Editing a minibinder against a maleylpyruvate isomerase domain protein

Our target is the mycothiol-dependent maleylpyruvate isomerase metal-binding domain-containing protein from Micromonosporaceae.

Target sequence: MAGPDRWSVANTALRAAADRFTGMVATALSPTVKVTADWTLADTVAHVVSIAVLYVSRMEGTEVAIRVPGLEDMLAVTNVDTVADVNDHVLAHFTERDPRVLLSQLDTAVAHLLATTADPRSTVSWLGNARVTVGGLFAHLTNELLVHGWDIARALRRPWPMPDEHAALYWELFMFDMLRDSYGVLLNTALPMPRHHVSVQFRSRFTPTTTLTLGDRRVWIAPPDDPFDVRVRFRPARFNLMMFGRIGIAQAVLRRDVVIGGPRPWRLPAFLRVVHMPNGRLAPAPGRPRA

Starting minibinder: MSLRTFLKLKVKKLEKKIKKVSKKLKNPEKYTDEQYEAFLDEYEELRDMYFYFKTAYDVVVAIENGDLDDDFDFDILFVFFDFDDLDWDLDL

Computed backbone of the complex, before any changes:
Amino acid sequence: MAGPDRWSVANTALRAAADRFTGMVATALSPTVKVTADWTLADTVAHVVSIAVLYVSRMEGTEVAIRVPGLEDMLAVTNVDTVADVNDHVLAHFTERDPRVLLSQLDTAVAHLLATTADPRSTVSWLGNARVTVGGLFAHLTNELLVHGWDIARALRRPWPMPDEHAALYWELFMFDMLRDSYGVLLNTALPMPRHHVSVQFRSRFTPTTTLTLGDRRVWIAPPDDPFDVRVRFRPARFNLMMFGRIGIAQAVLRRDVVIGGPRPWRLPAFLRVVHMPNGRLAPAPGRPRA
Amino acid sequence: MSLRTFLKLKVKKLEKKIKKVSKKLKNPEKYTDEQYEAFLDEYEELRDMYFYFKTAYDVVVAIENGDLDDDFDFDILFVFFDFDDLDWDLDL
């Protein structure tokens, strides 16, 4: 749960990521250049805008500021394996692609978010029946800006700073917090479950050490002193790029961006098969990733 | 001893242990339900350990040969490079 200091960092991170994202996009010469396998630069910006306006809607309880037929019904039934279909549907119906218009919409949405007086610990609905805090929405949008900014920067051959402290907010304020009570509704329950509980301790310089336990078709945060099977130490920015398929797992491990330890590290694949990011399992090595 | 040799020997040992427990699983009438469930638990653990060490071995070989393939499924790779914390006293 976000404290006052962590909320201040979340606000700073969102503002900084948005400013860097918009500054880079404003200087791009070709909005039709591909930045992922499926998306142009303009498509990618439109996607980020759609997320930002959705989060304004969630926070304020208002209708989403873009017209997408059936969006709320699709969001209500989505899980981690089907969210890509929602994104495609959104981009099929949200057709604005002029970068100047898109950046104006993004600036307006981010300004709305940053001006909020909402309690950062209050919760709103996210995908499916998952509940997330307002602080978590900020952290998630920050991560969208950082990861999709990386896609654009790579295509434009531009530097793209991803501060580890800002990238870490995704885990601290969004993923670990949501996993505590509600992420289980997003699990693909058709996947094989391990015969044992599997506990994975996540450690980074910028996140609280957190142990997640998978068992009985659920995920929860284990008590701090509980034993664990696997330890994952990670550098947040590189870990986020890896988990969203932008850099290869082999590369990340060899560079020690991710270090796996613990008494029973062989239990990690069973955990990750069930508890994974949208777009399925951990992505293949770097190339043109899907958004 | 080299990492490659260590992993190769570990894989060989796990193959033998998996063979032994698989033979027990093929004869359920010789065991109580409780004993049989214990063999299933042991089999699952040995299978996961085998996959871990076999994949680690294959990655080390691929790196030494310059053949690392980006399409290879490396879900278990998260665990290959910090052996200091391993639970070495598992009786497997």

Every structure and binding effect here, however believable, is computed rather than measured.

We begin with Tyr52His, in the binder's second helix, and the mutant ranks far worse than the start. The tyrosine lies against the target's Pro265 and Trp266, and with histidine there is no reliable prediction of how the binder docks. A smaller, more polar ring presumably covers those nonpolar surfaces less well. The starting design remains the running best.

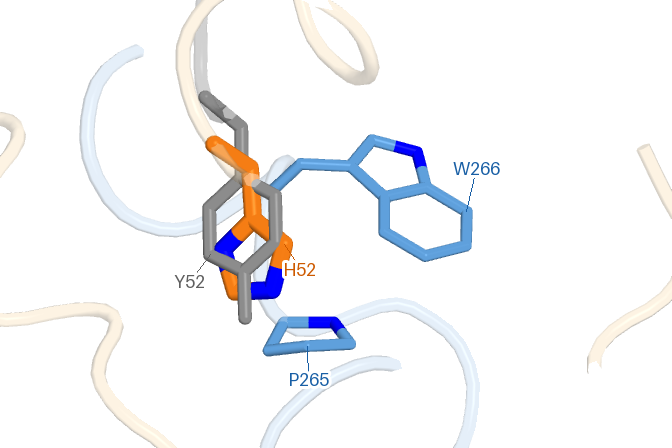
Tyr52His beside target Pro265 and Trp266, with the old side chain in gray, the new one in orange and the target's residues in blue. These views use one predicted model apiece and draw its polar contacts as dashes; the text follows the consensus of the predictions, so the two can differ.

Phe78Tyr, in the binder's third helix, ranks about the same as the running best. The phenylalanine touches a hydrophobic patch made of target Ile249, Ile260, Leu268, Leu272 and Leu282. The tyrosine keeps only Leu268 from that group and adds target Pro269. Its hydroxyl may favor a more exposed spot, but the move has no evident cost or benefit, and we keep phenylalanine.

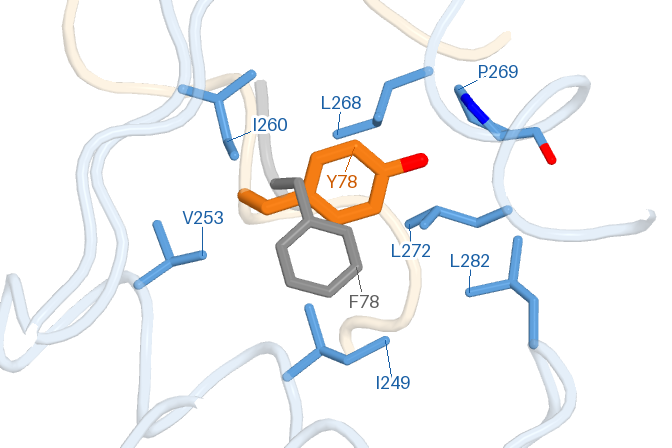
Phe78Tyr among target residues including Ile249, Ile260, Leu268, Pro269 and Leu272.

Combining three edits, Asp48Asn+Phe78Tyr+Asp85Glu, is expected to hurt. On the binder's second helix, Asn48 still rests on target Trp266, while binder Tyr78 meets target Pro269. In the binder's loop, Asp85 forms a salt bridge with target Arg231 and sits against Gly262, and the longer glutamate holds neither contact. New packing elsewhere, binder Phe51 on target Pro269 and binder Leu68 on target Leu254, does not compensate. Since Phe78Tyr alone is neutral, suspicion falls on the other two edits, though we cannot separate them.

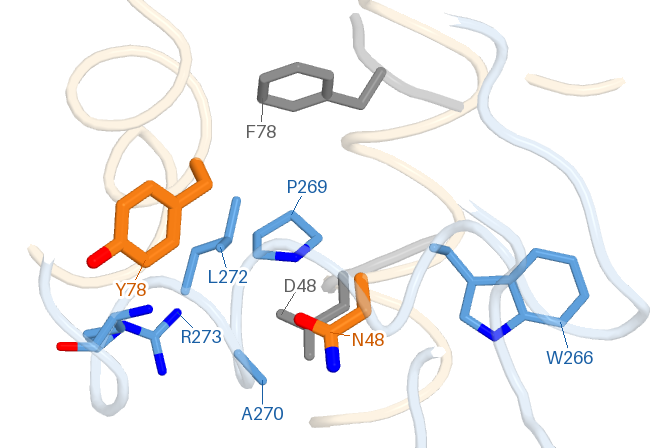
Phe78Tyr and Asp48Asn near target Trp266, Pro269 and Leu272, with the old binder laid onto the new pose.

With Phe78Leu, the ranking hardly moves. The leucine has no lasting contact with the hydrophobic patch that the phenylalanine reaches. The binder shifts, and its Asp41 gains packing against target Arg195. So a residue that looks central in the model can prove replaceable, perhaps because the binder has another way to settle. The running best is unchanged.

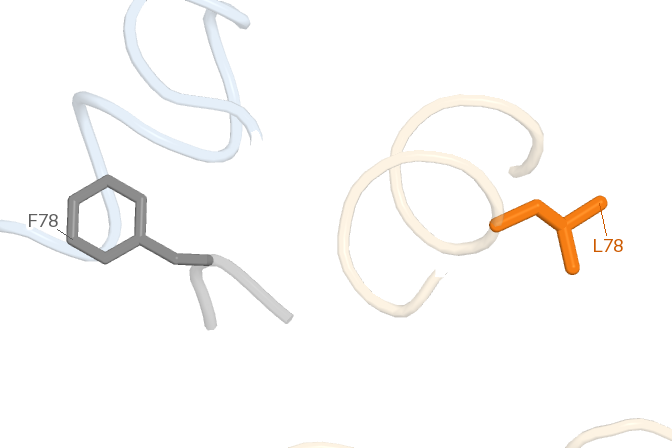
Phe78Leu, with the old binder laid onto the new pose and no target residue near enough to draw.

The mutant Asp48Asn+Val79Leu+Leu86Glu ranks worse. Binder Asn48 now only grazes target Trp266. Position 79, in the third helix, goes from no stable contact to brushing target Ile260 and Leu268. In the loop, Glu86 gives up the leucine's hold on target Pro265. As the pose shifts, binder Asp85 leaves target Gly262, binder Asp87 trades target Pro263 and Arg264 for Arg231, and binder Trp88 moves onto Pro265. A charge facing that nonpolar proline could well unsettle the loop, but any of the three edits may contribute.

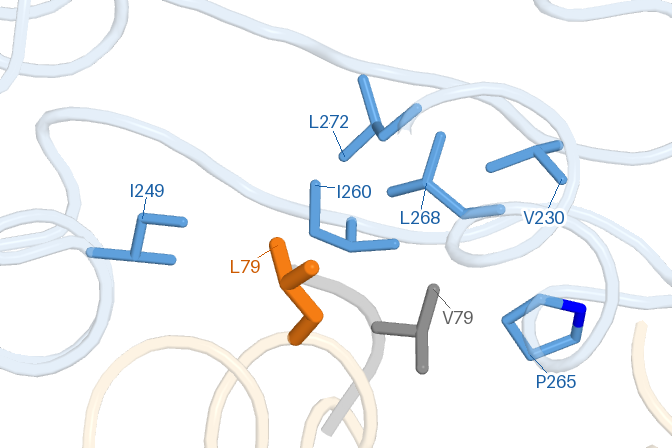
Val79Leu with target residues including Ile249, Ile260, Pro265 and Leu268.

Leu40Ile, in the binder's second helix, is expected to make little difference. Both side chains lie against target Arg195, although the pose shifts. Either branching pattern seems able to pack beside an arginine, and leucine stays.

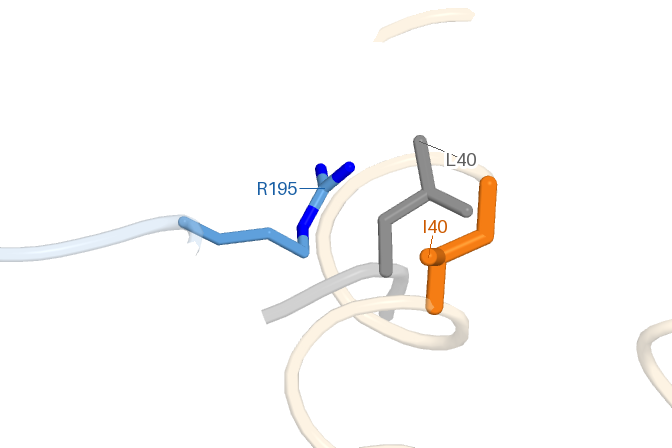
Leu40Ile next to target Arg195.

Further along that helix, Glu45Gln ranks far worse. The glutamate makes a hydrogen bond to target Trp266 and a salt bridge to target Arg267, whereas the mutant cannot be placed on the target with confidence. Glutamine has nearly the same shape and can still form hydrogen bonds, so the negative charge is probably what matters.

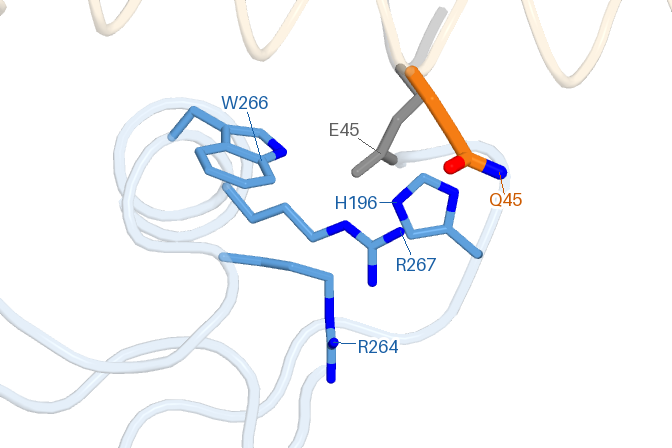
Glu45Gln surrounded by target His196, Arg264, Trp266 and Arg267.

Now take Asp75Gln+Phe78Tyr+Leu86Ile, which ranks better. In the binder's third helix, Asp75 only skims target Ile249 and Leu282, and Gln75 has no persistent partner. Tyr78 exchanges the hydrophobic patch for target Pro269. In the loop, Ile86 keeps target Pro265 and also reaches Trp266. The pose shifts, bringing binder Ile76, Phe80 and Asp85 against target Ile249, Leu254 and Gly261, respectively. This redistributed packing may explain the gain, though no single edit can claim it. All three go forward in the new running best.

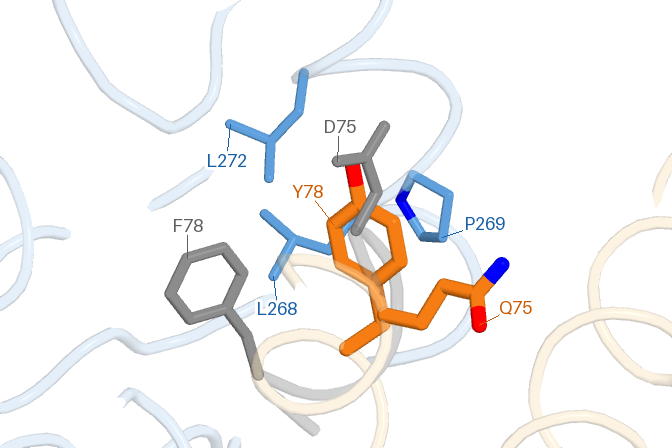
Phe78Tyr and Asp75Gln with target Leu268, Pro269 and Leu272, the old binder overlaid on the new pose.

On this background, Met49Phe is expected to hurt a great deal. The methionine, in the binder's second helix, presses against target Trp266, and with phenylalanine no convincing complex emerges. Both are hydrophobic, so shape is the likely problem: a flexible chain can bend around the tryptophan where a rigid ring may not fit.

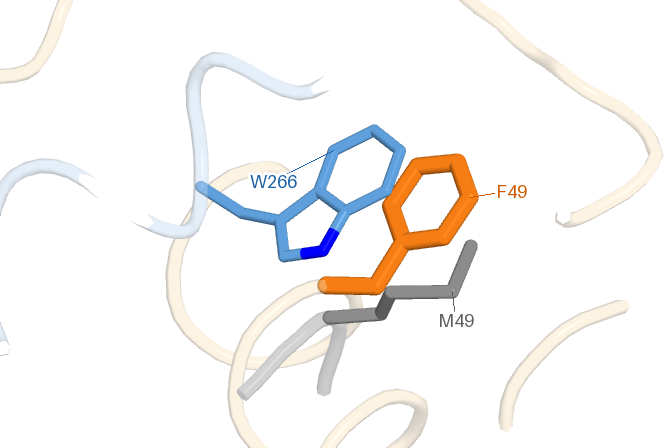
Met49Phe beside target Trp266.

Next door, Asp48Met ranks far worse than the running best. The aspartate makes only glancing contact with target Trp266, yet replacing it leaves the binder without a dependable pose. That slight contact does not explain so large a drop. One possibility is that a negative charge is valuable near this arginine-rich surface, which would also fit the two mutants containing Asp48Asn.

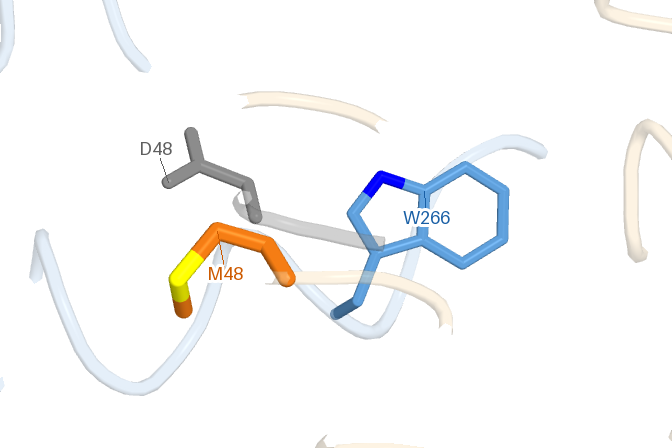
Asp48Met beside target Trp266.

In the binder's loop, Asp87Leu ranks worse. The aspartate nestles against target Pro263, and their backbones share a hydrogen bond. Leucine keeps neither interaction. The binder shifts, its Ile76 leaving target Ile249 and its Ile86 leaving target Pro265 and Trp266. Leucine has the same backbone groups, so we might infer that the aspartate side chain helps position the loop for that bond. Aspartate stays.

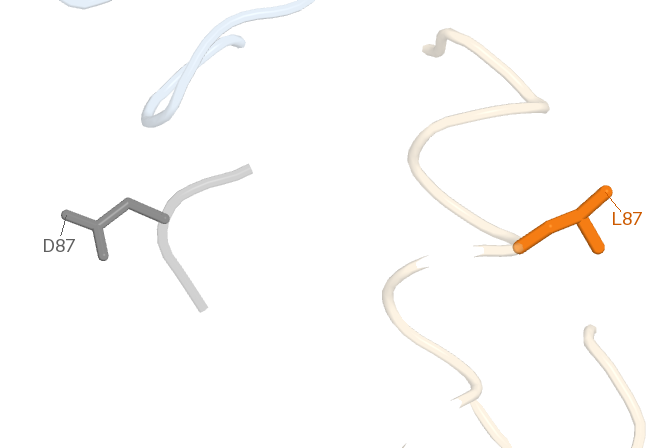
Asp87Leu, with the old binder overlaid on the new pose and no target residue close enough to show.

Ile86Val comes out roughly level with the running best. The shorter side chain holds target Pro265 but no longer reaches Trp266. Meanwhile, binder Glu44 gains a salt bridge to target Arg195, and binder Asp85 slips off target Gly261. Nonpolar contact with the proline may be all this loop position needs. With nothing gained, we keep isoleucine.

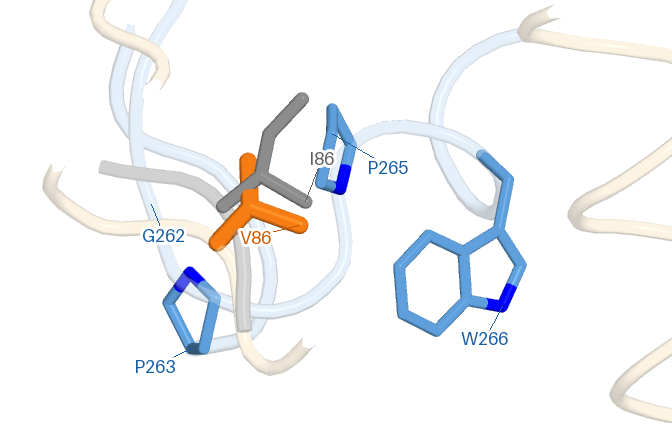
Ile86Val near target Gly262, Pro263, Pro265 and Trp266.

Phe81Thr, in the loop after the binder's third helix, is expected to help. The phenylalanine leans on target Ile260, while the threonine meets target Pro265. Elsewhere, binder Tyr52 picks up target Pro269, and binder Leu77 picks up target Val253. Removing a bulky ring may let the surrounding side chains settle closer to the target. This mutant becomes the running best.

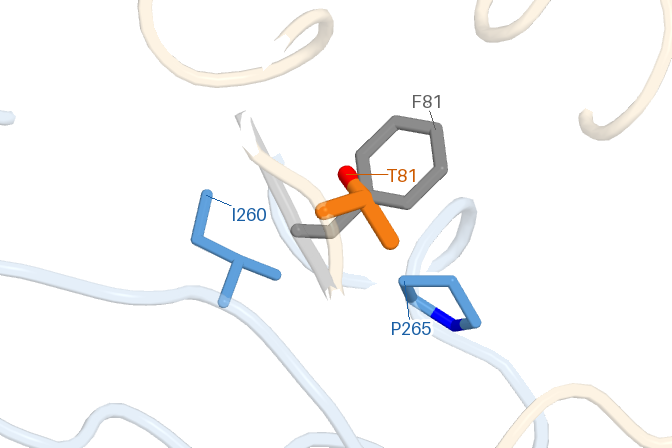
Phe81Thr with target Ile260 and Pro265.

Back on the second helix, Phe51Asp ranks better. The phenylalanine has no regular partner on the target, but the aspartate forms a salt bridge with target Arg288. Binder Asp41 also gains a hydrogen bond to target His196, while binder Asp85 loses one to the backbone of target Gly262 and binder Ile86 loses target Trp266. Turning a seemingly idle ring into a charge partner appears to outweigh those losses, and we carry the edit forward.

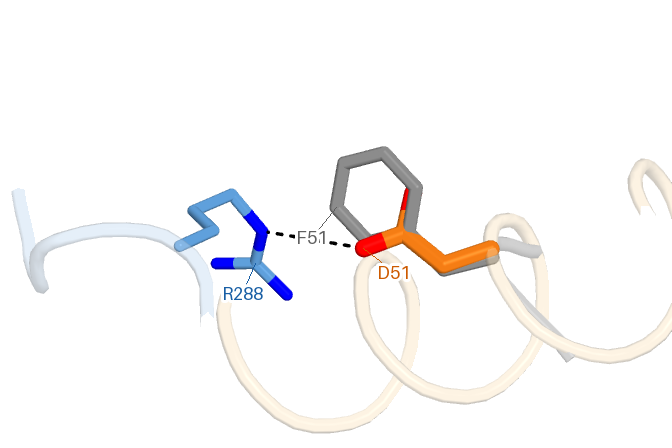
Phe51Asp next to target Arg288.

Made on this running best, Tyr52His ranks worse. The tyrosine spans target Pro265, Trp266 and Pro269, and the histidine falls short of Pro269. Other contacts rearrange: binder Ile76 gains target Val253, binder Leu77 swaps target Val258 for Ile260, and binder Ile86 regains target Trp266. The penalty is milder than in the starting design, perhaps because the added contacts hold the pose together, but both backgrounds favor tyrosine, so it stays.

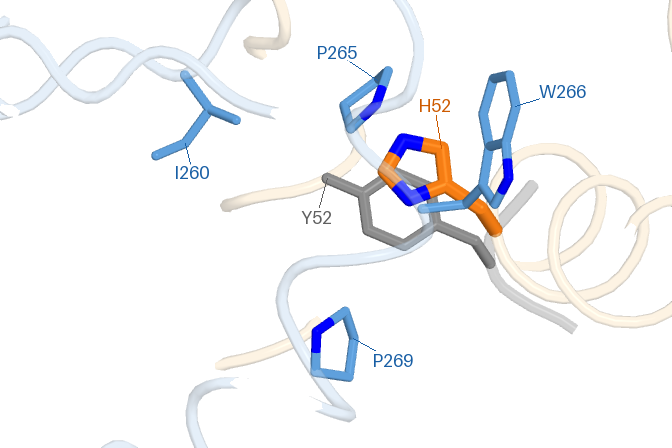
Tyr52His with target Ile260, Pro265, Trp266 and Pro269.

The best design overall is therefore Phe51Asp+Asp75Gln+Phe78Tyr+Phe81Thr+Leu86Ile. It ranks far better than the start, and its interface is predicted with confidence.

Final sequence: MSLRTFLKLKVKKLEKKIKKVSKKLKNPEKYTDEQYEAFLDEYEELRDMYDYFKTAYDVVVAIENGDLDDDFDFQILYVFTDFDDIDWDLDL

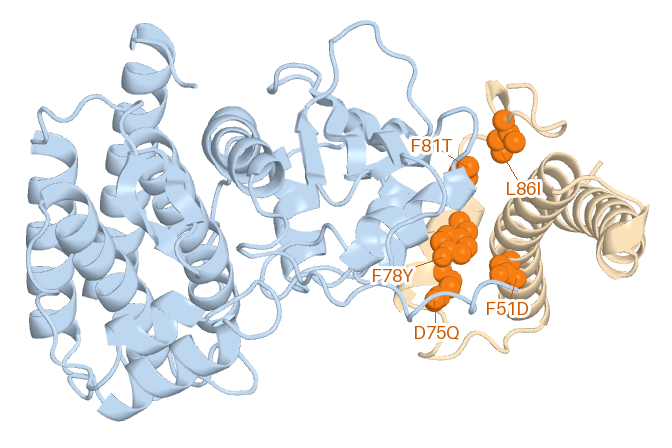
The whole final complex, with the target in pale blue, the binder in pale orange and the side chains that differ from the start as orange spheres.

So what does this target want from a binder? The predictions favor well-fitted nonpolar cover for its Pro265 and Trp266. The binder supplies this with a flexible Met49 and a broad aromatic Tyr52, joined by Phe53, Leu90 and a branched side chain, isoleucine or valine, at 86.

Around that center, they favor acids facing the target's arginines. In the final model, binder Glu45 pairs with target Arg195 and Arg267, binder Asp48 with target Arg195 and Arg288, and binder Asp51 with target Arg288. In the binder's loop, Asp82 and Asp85 meet target Arg231, while Asp87 engages target Arg264 and the backbone of Pro263. The binder's third helix covers the hydrophobic surface around target Ile249, Val253 and Leu254 and seems more adaptable, accepting phenylalanine, tyrosine or leucine at 78. Just beyond it, a small threonine at 81 is preferred to phenylalanine.

The predictions argue against removing the binder's charge at 45, 48 or 87, putting a rigid ring at 49, or shrinking 52 to histidine. Less certainly, because those edits come only in combinations, they also argue against glutamate at 85 or 86.